Fitting a nanobody to a Thermotogota plasmid stabilization protein

A surface that mixes aromatic rings with charged side chains sets a binder two tasks. It has to shield the rings from water, and it has to give any charge it covers a partner to replace the water that is lost. The target here, a plasmid stabilization system protein from Thermotogota, poses this problem at a site made largely of strands, where phenylalanines and tyrosines lie among lysines and acidic residues.

The target sequence: MKTFLSKQAKKYLDKLPKNIREKIVSAIKNIPLGDVKPLKGKYRGFYRLRVSNHRILFKREDNTIYVYRIDVRGDVNK

The starting nanobody (VHH): DVQLVESGGGLVQPGGSLRLSCAASGRTVSSNNNGWFRQAPGKAREFVVAIQSDGTTYDAVSLEGRFTISRDNAKNTVYLQINSLRPEDTAVYYCASRRAGGIFSGFTERKMDYWGQGTLVTVSS

The predicted pose of the binder on its target:
């Protein structure tokens, strides 16, 4: 299964301490395992993965995961 | 229909840079999702970078940010800037386009609607 990160997601990860970045990268690689939930509304077809206080918005197409956005948990996305 | 024509390929030394162009006709580049793929000799064609219609960009993690996609809507052209070229970057580079379907459409090879004929980039010492 392939994974692609948007430029926003890469910039977000680059700002994190190495141990936190590695934790998030590992969790993304293990999708669909972990705290995964489908989204509604304008993000219909997307999912979110929670890792600590970080939220990863992604979409799956075929055997590929596309990480659209990573941010801090909260209502920023909705 | 959409036609895509790549240009800018050629021979370049390791550590060099190159800018590829993809001129589109038919549909505007801003209403499509556009991407670059490459195929090295004897290898499968692989995703390099993409730009969604909303401007969101993706690149392959293994390329370490050396590849940058951009577009010029006035010229209806998509670009690929390749920096810090390495011998393993030797490949035929293809421009591809897919109709946008909302805020996101994937960039899997089989989902792309239109392909250019490719431009060869050779990196040699």

All structures and outcomes described here are computed, and none has been measured. Residues are numbered sequentially along each chain, not by an antibody convention.

The starting binder works mainly through two loops. In CDR2, Tyr58 lies against the target's Phe4, Leu5, Ser6 and Tyr66, while Asp59 pairs with target Lys10. In CDR3, Ile103, Phe104 and Phe107 meet target aromatics, and Arg98 and Arg110 form salt bridges with target Glu61 and Asp62, respectively. Each variant is built on the current lead, initially this design, and compared with it.

1. Tyr58Trp, Ile103Val and Phe107Asp make predicted binding much weaker. The mutations enlarge the ring beside target Phe4, shorten the side chain against target Tyr43 and Phe46, and put a charge where a phenyl ring covered target Tyr66. No reliable bound structure emerges, so the loss cannot be traced to any one of them.

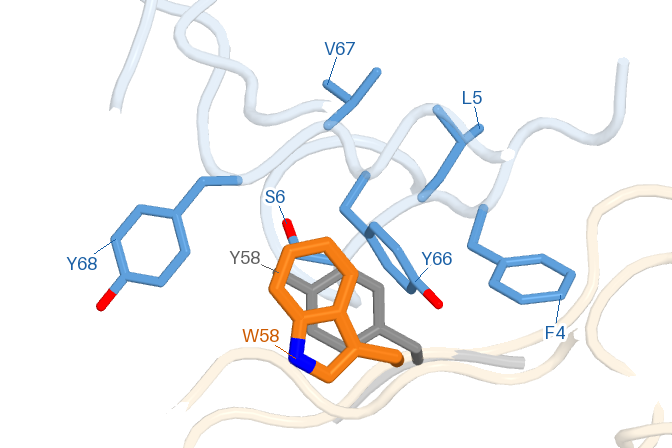
Tyr58Trp, with the old side chain in gray, the new one in orange, and target residues including Phe4, Tyr66 and Tyr68 in blue. These views use one predicted model apiece and draw its polar contacts as dashes; the text follows the consensus of the predictions, so the two can differ.

2. Arg98Asn, Ile103Val and Lys111Phe are strongly disfavored by the calculation. In the current lead, both Arg98 and Lys111 contact target Glu61. The variant has no dependable placement, plausibly because it takes positive charge away from that carboxylate.

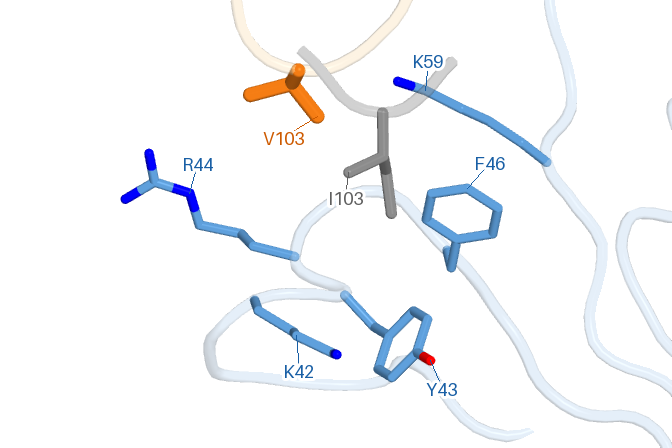
Ile103Val overlaid on the earlier pose, near target Tyr43, Phe46 and Lys59.

3. With Thr108Tyr and Arg110Phe, predicted binding is far weaker. Thr108 only grazes the target, whereas Arg110 makes a salt bridge to target Asp62 that phenylalanine cannot reproduce. The new binding geometry is uncertain, but bulky rings may be a poor match for this acidic patch.

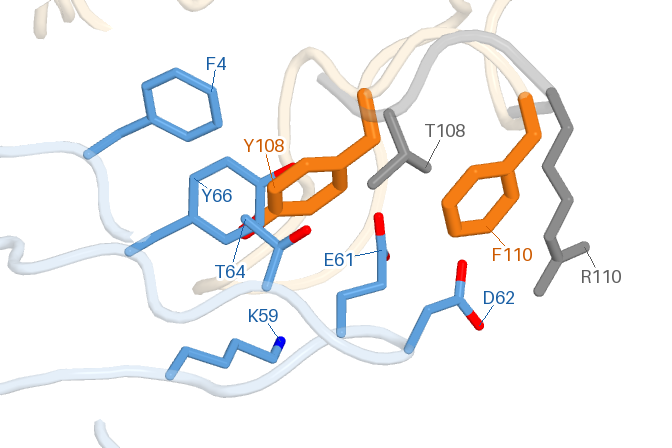
Thr108Tyr and Arg110Phe overlaid on the earlier pose, near target Glu61, Asp62 and Tyr66.

4. Gln52Glu and Ile103Val give stronger predicted binding, and both are carried forward in the current lead. Position 52, in CDR2, has no consistent contact before or after. Val103 gives up the isoleucine's packing against target Tyr43 and Phe46 and only brushes Arg44, Gly45 and Lys59, so the local contacts do not explain the gain. Changes elsewhere may: binder Tyr58 trades target Leu5 for Tyr68, binder Asp59 gains a main-chain hydrogen bond with Leu5, and binder Ala60 meets target Phe4.

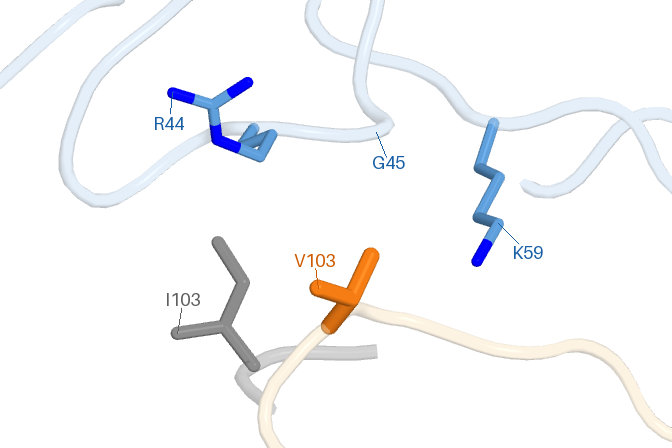
Ile103Val, with the old binder overlaid on the new pose, near target Arg44, Gly45 and Lys59.

5. Phe104Ile, Gly106Glu and Lys111Ala sharply weaken predicted binding. In the current lead, Phe104 rests on target Lys59 and Tyr66, while target Glu61 takes a hydrogen bond from the Gly106 backbone and a salt bridge from Lys111. The variant cannot be placed reliably. Adding an acid near Glu61 while removing a base could create repulsion.

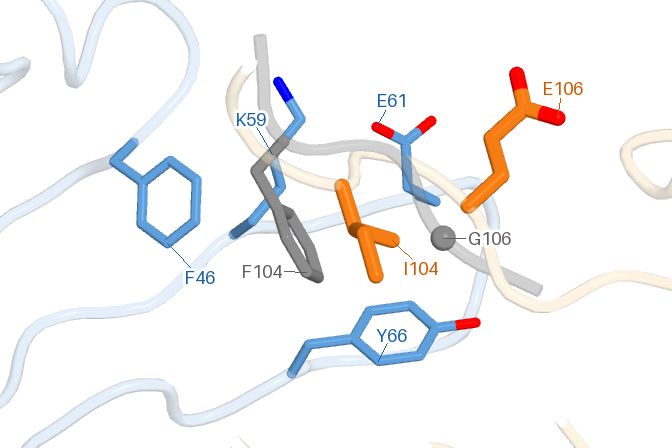
Phe104Ile and Gly106Glu with target Phe46, Lys59, Glu61 and Tyr66.

6. Gly101Ser, Val103Ile and Thr108Gly are disfavored by the calculation. Position 101 has no steady partner either way, and the restored Ile103 touches target Lys42, Tyr43 and Phe46. Gly108 keeps a backbone hydrogen bond to target Glu61 but loses the one made by the threonine hydroxyl, and Glu61 also loses its bonds to binder Arg98 and Gly106. These polar losses seem to outweigh the added packing and new framework contacts with target Thr3 and Tyr66.

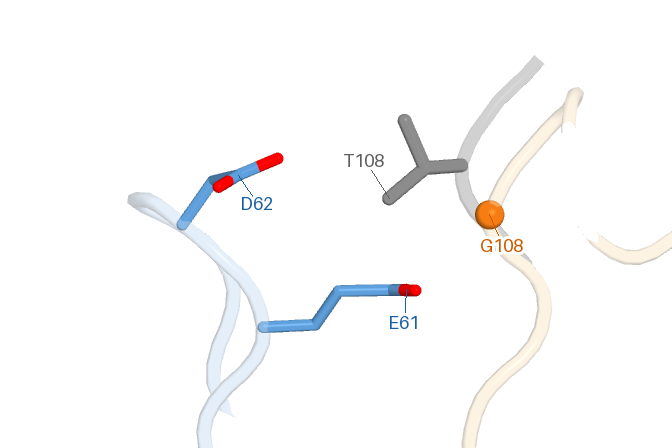
Thr108Gly beside target Glu61 and Asp62.

7. Tyr58Arg with Phe104Leu leaves predicted binding much weaker. Both original rings touch target Tyr66, and Tyr58 also covers target Phe4, Ser6 and Tyr68. A flexible cation and a smaller aliphatic group may be unable to replace those flat surfaces, though there is no trustworthy structure to confirm it.

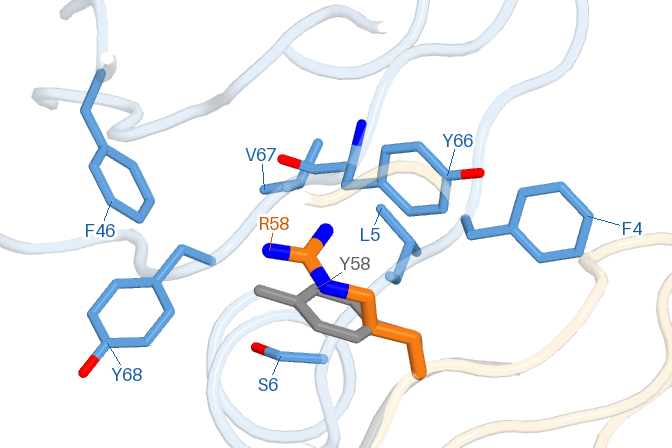
Tyr58Arg overlaid on the earlier pose, near target Phe4, Phe46, Tyr66 and Tyr68.

8. For Tyr58Leu, Ser105Gly and Thr108Val, predicted binding is weaker. Leu58 still reaches target Ser6, Tyr66 and Tyr68 but misses Phe4, and position 105 stays marginal. Val108 no longer hydrogen-bonds to target Glu61, which also loses its salt bridge with binder Arg98 and its packing with Lys111. New hydrogen bonds, from binder Glu52 to target Tyr68 and binder Val61 to target Thr3, apparently do not compensate.

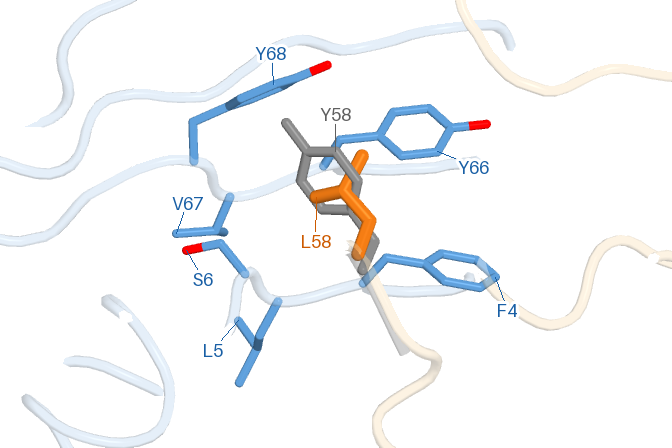
Tyr58Leu among target Phe4, Ser6, Tyr66 and Tyr68.

9. Tyr58Arg and Ser105Asn are heavily disfavored, and the calculation finds no convincing complex. Ser105 only skims target Lys59 and Glu61, so suspicion falls on the loss of the well-packed ring at 58. Variant 7 points the same way, although neither tests arginine alone.

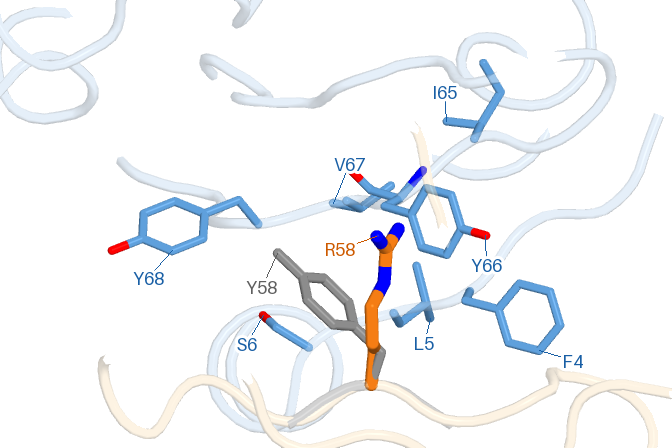
Tyr58Arg overlaid on the earlier pose, with target Phe4 to Ser6 and Ile65 to Tyr68.

10. Combining Val103Ala, Gly106Leu and Phe107Tyr makes predicted binding far weaker. Val103 has little contact to lose, but the Gly106 backbone bonds to target Glu61, and Phe107 holds target Tyr66 through packing and a backbone hydrogen bond. The variant's position is unresolved. A side chain at 106 might crowd this close approach.

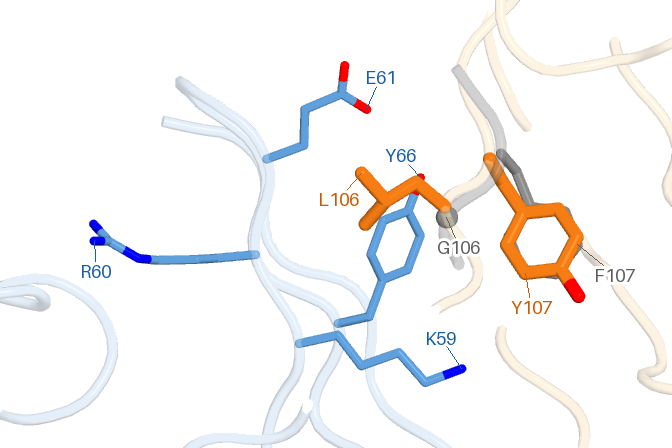
Gly106Leu and Phe107Tyr near target Lys59, Arg60, Glu61 and Tyr66.

11. Tyr58Ser and Phe104Asp bring a large drop in predicted binding. Small polar groups replace the rings that lie against target Tyr66, and no clear binding mode remains. Loss of buried hydrophobic surface is a likely reason.

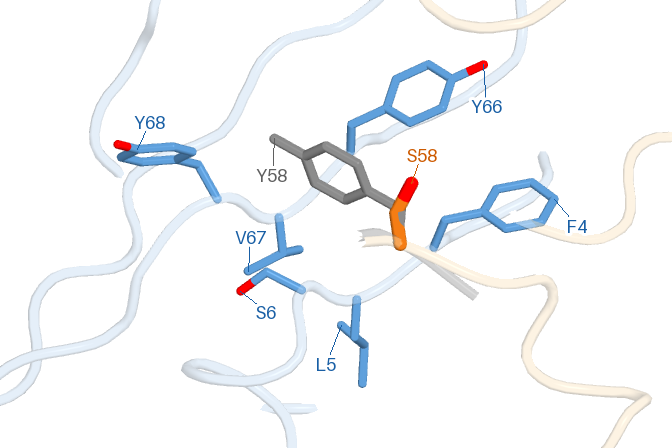
Tyr58Ser overlaid on the earlier pose, near target Phe4, Tyr66 and Tyr68.

12. Val103Tyr, Gly106Asn and Arg110Lys are strongly disfavored by the calculation. Lysine keeps the charge that pairs with target Asp62, though with less reach, while tyrosine adds bulk and asparagine replaces the glycine bonded to target Glu61. Without a credible structure, any of these could be responsible.

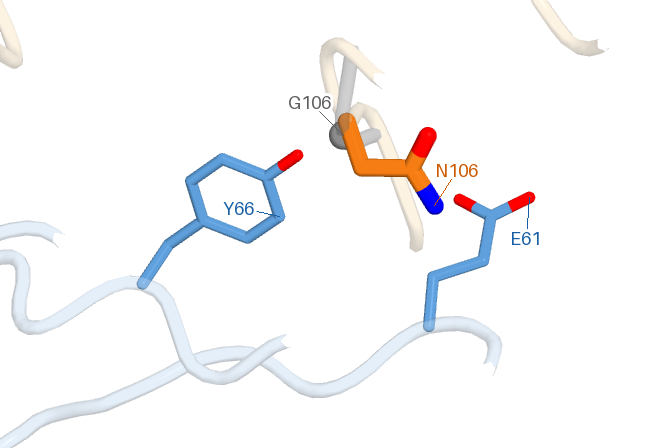
Gly106Asn beside target Glu61 and Tyr66.

13. With Gly106Asn and Phe107Pro, predicted binding is much weaker. These positions make backbone hydrogen bonds to target Glu61 and Tyr66 in the current lead. Proline has neither an amide hydrogen nor an aromatic ring, and both mutations restrict the backbone, which may be why the variant finds no settled fit.

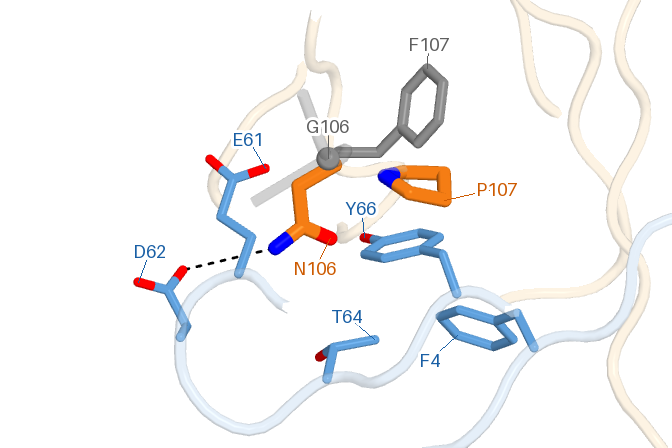
Gly106Asn and Phe107Pro near target Phe4, Glu61, Asp62 and Tyr66.

14. Thr56Asp and Gly106Asp greatly weaken predicted binding. One carboxylate replaces a CDR2 threonine resting on target Tyr68, and the other would lie near target Glu61. The complex is too uncertain to inspect, but the repeated losses with acidic, neutral and hydrophobic residues at 106 suggest a need for glycine's size or flexibility.

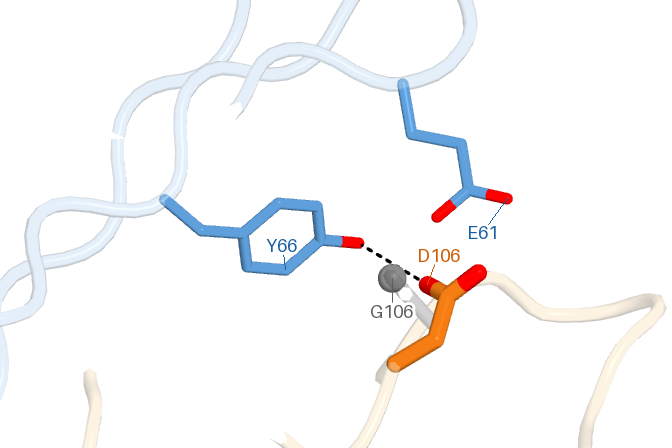
Gly106Asp with target Glu61 and Tyr66.

15. Thr57Ile, Tyr58Trp and Phe107Asp make predicted binding much stronger, and this variant becomes the current lead. The binder shifts on the target. Ile57 keeps the main-chain hydrogen bond with target Lys7 and adds packing against it, while the broad indole of Trp58 spans target Phe4, Leu5, Ser6, Tyr66 and Tyr68. Asp107 forms a salt bridge with target Lys2, hydrogen-bonds to Tyr66 and touches Phe4. Binder Glu52 now engages target Tyr68, binder Asp59 exchanges its bond with Leu5 for contact with Lys7, and binder Phe47 and Ala60 leave Phe4. Variant 1 also contains Trp58, Val103 and Asp107, differing only in its lack of Glu52 and Ile57. One or both of those therefore seem to make this arrangement possible.

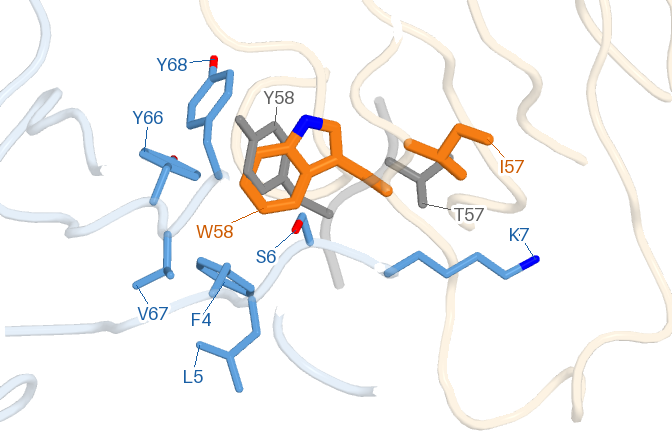
Tyr58Trp and Thr57Ile with target Phe4, Leu5, Ser6, Lys7, Tyr66 and Tyr68.

16. Asn32Phe, Asn33Ser and Ser105Leu are disfavored by a wide margin in the calculation. The CDR1 positions, 32 and 33, have no lasting target contact before or after. Leu105 presses against target Phe4 and Tyr66, where serine only grazed Tyr66. This added contact does not explain the loss, which might instead come from altered loop shapes.

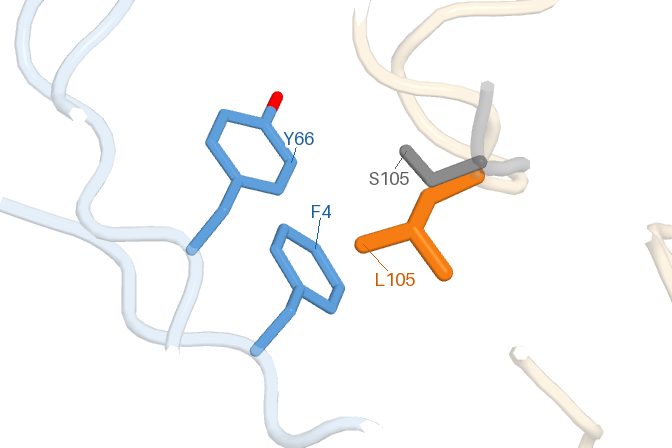
Ser105Leu beside target Phe4 and Tyr66.

The best design overall is variant 15, carrying Gln52Glu, Thr57Ile, Tyr58Trp, Ile103Val and Phe107Asp. Its interface is modelled with confidence, and its predicted binding is much stronger than that of the starting nanobody.

Its sequence: DVQLVESGGGLVQPGGSLRLSCAASGRTVSSNNNGWFRQAPGKAREFVVAIESDGTIWDAVSLEGRFTISRDNAKNTVYLQINSLRPEDTAVYYCASRRAGGVFSGDTERKMDYWGQGTLVTVSS

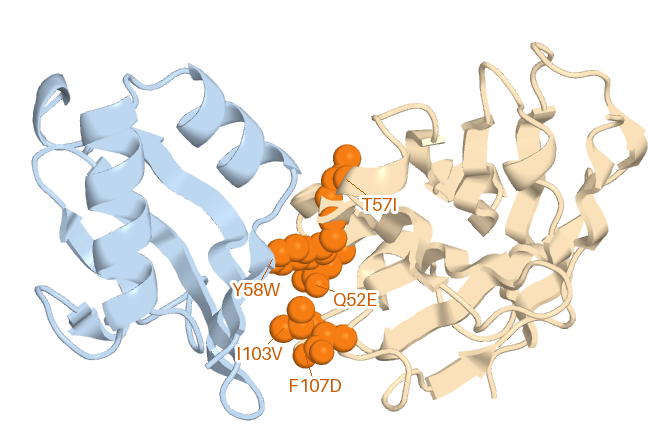
The final complex, with the target in pale blue, the binder in pale orange and the side chains that differ from the start as orange spheres.

Against this target, the predictions favor a large aromatic at binder position 58, spread across target Phe4, Tyr66 and Tyr68. Its CDR2 neighbors support it: Glu52 and Thr56 meet target Tyr68, hydrophobic Ile57 lies along target Lys7, and Asp59 pairs with target Lys10. In CDR3, the favored design matches charges, with Asp107 facing target Lys2, Arg98 facing Glu61, and Lys111 reaching both Glu61 and Asp62. Compact Val103 fits against target Glu61 and Tyr66. These choices are best treated as a set, since Trp58 and Asp107 are favored only in the company of Glu52 and Ile57.

The predictions disfavor variants that put a nonaromatic residue at 58 or strip partners from target Glu61 and Asp62. They also disfavor every variant that replaces binder Phe104 or Gly106, although those mutations always come with others and are tested only before the shift in variant 15. Extra hydrophobic contact is no guarantee of stronger predicted binding, particularly when it comes at the expense of the polar bonds around the target's acidic patch.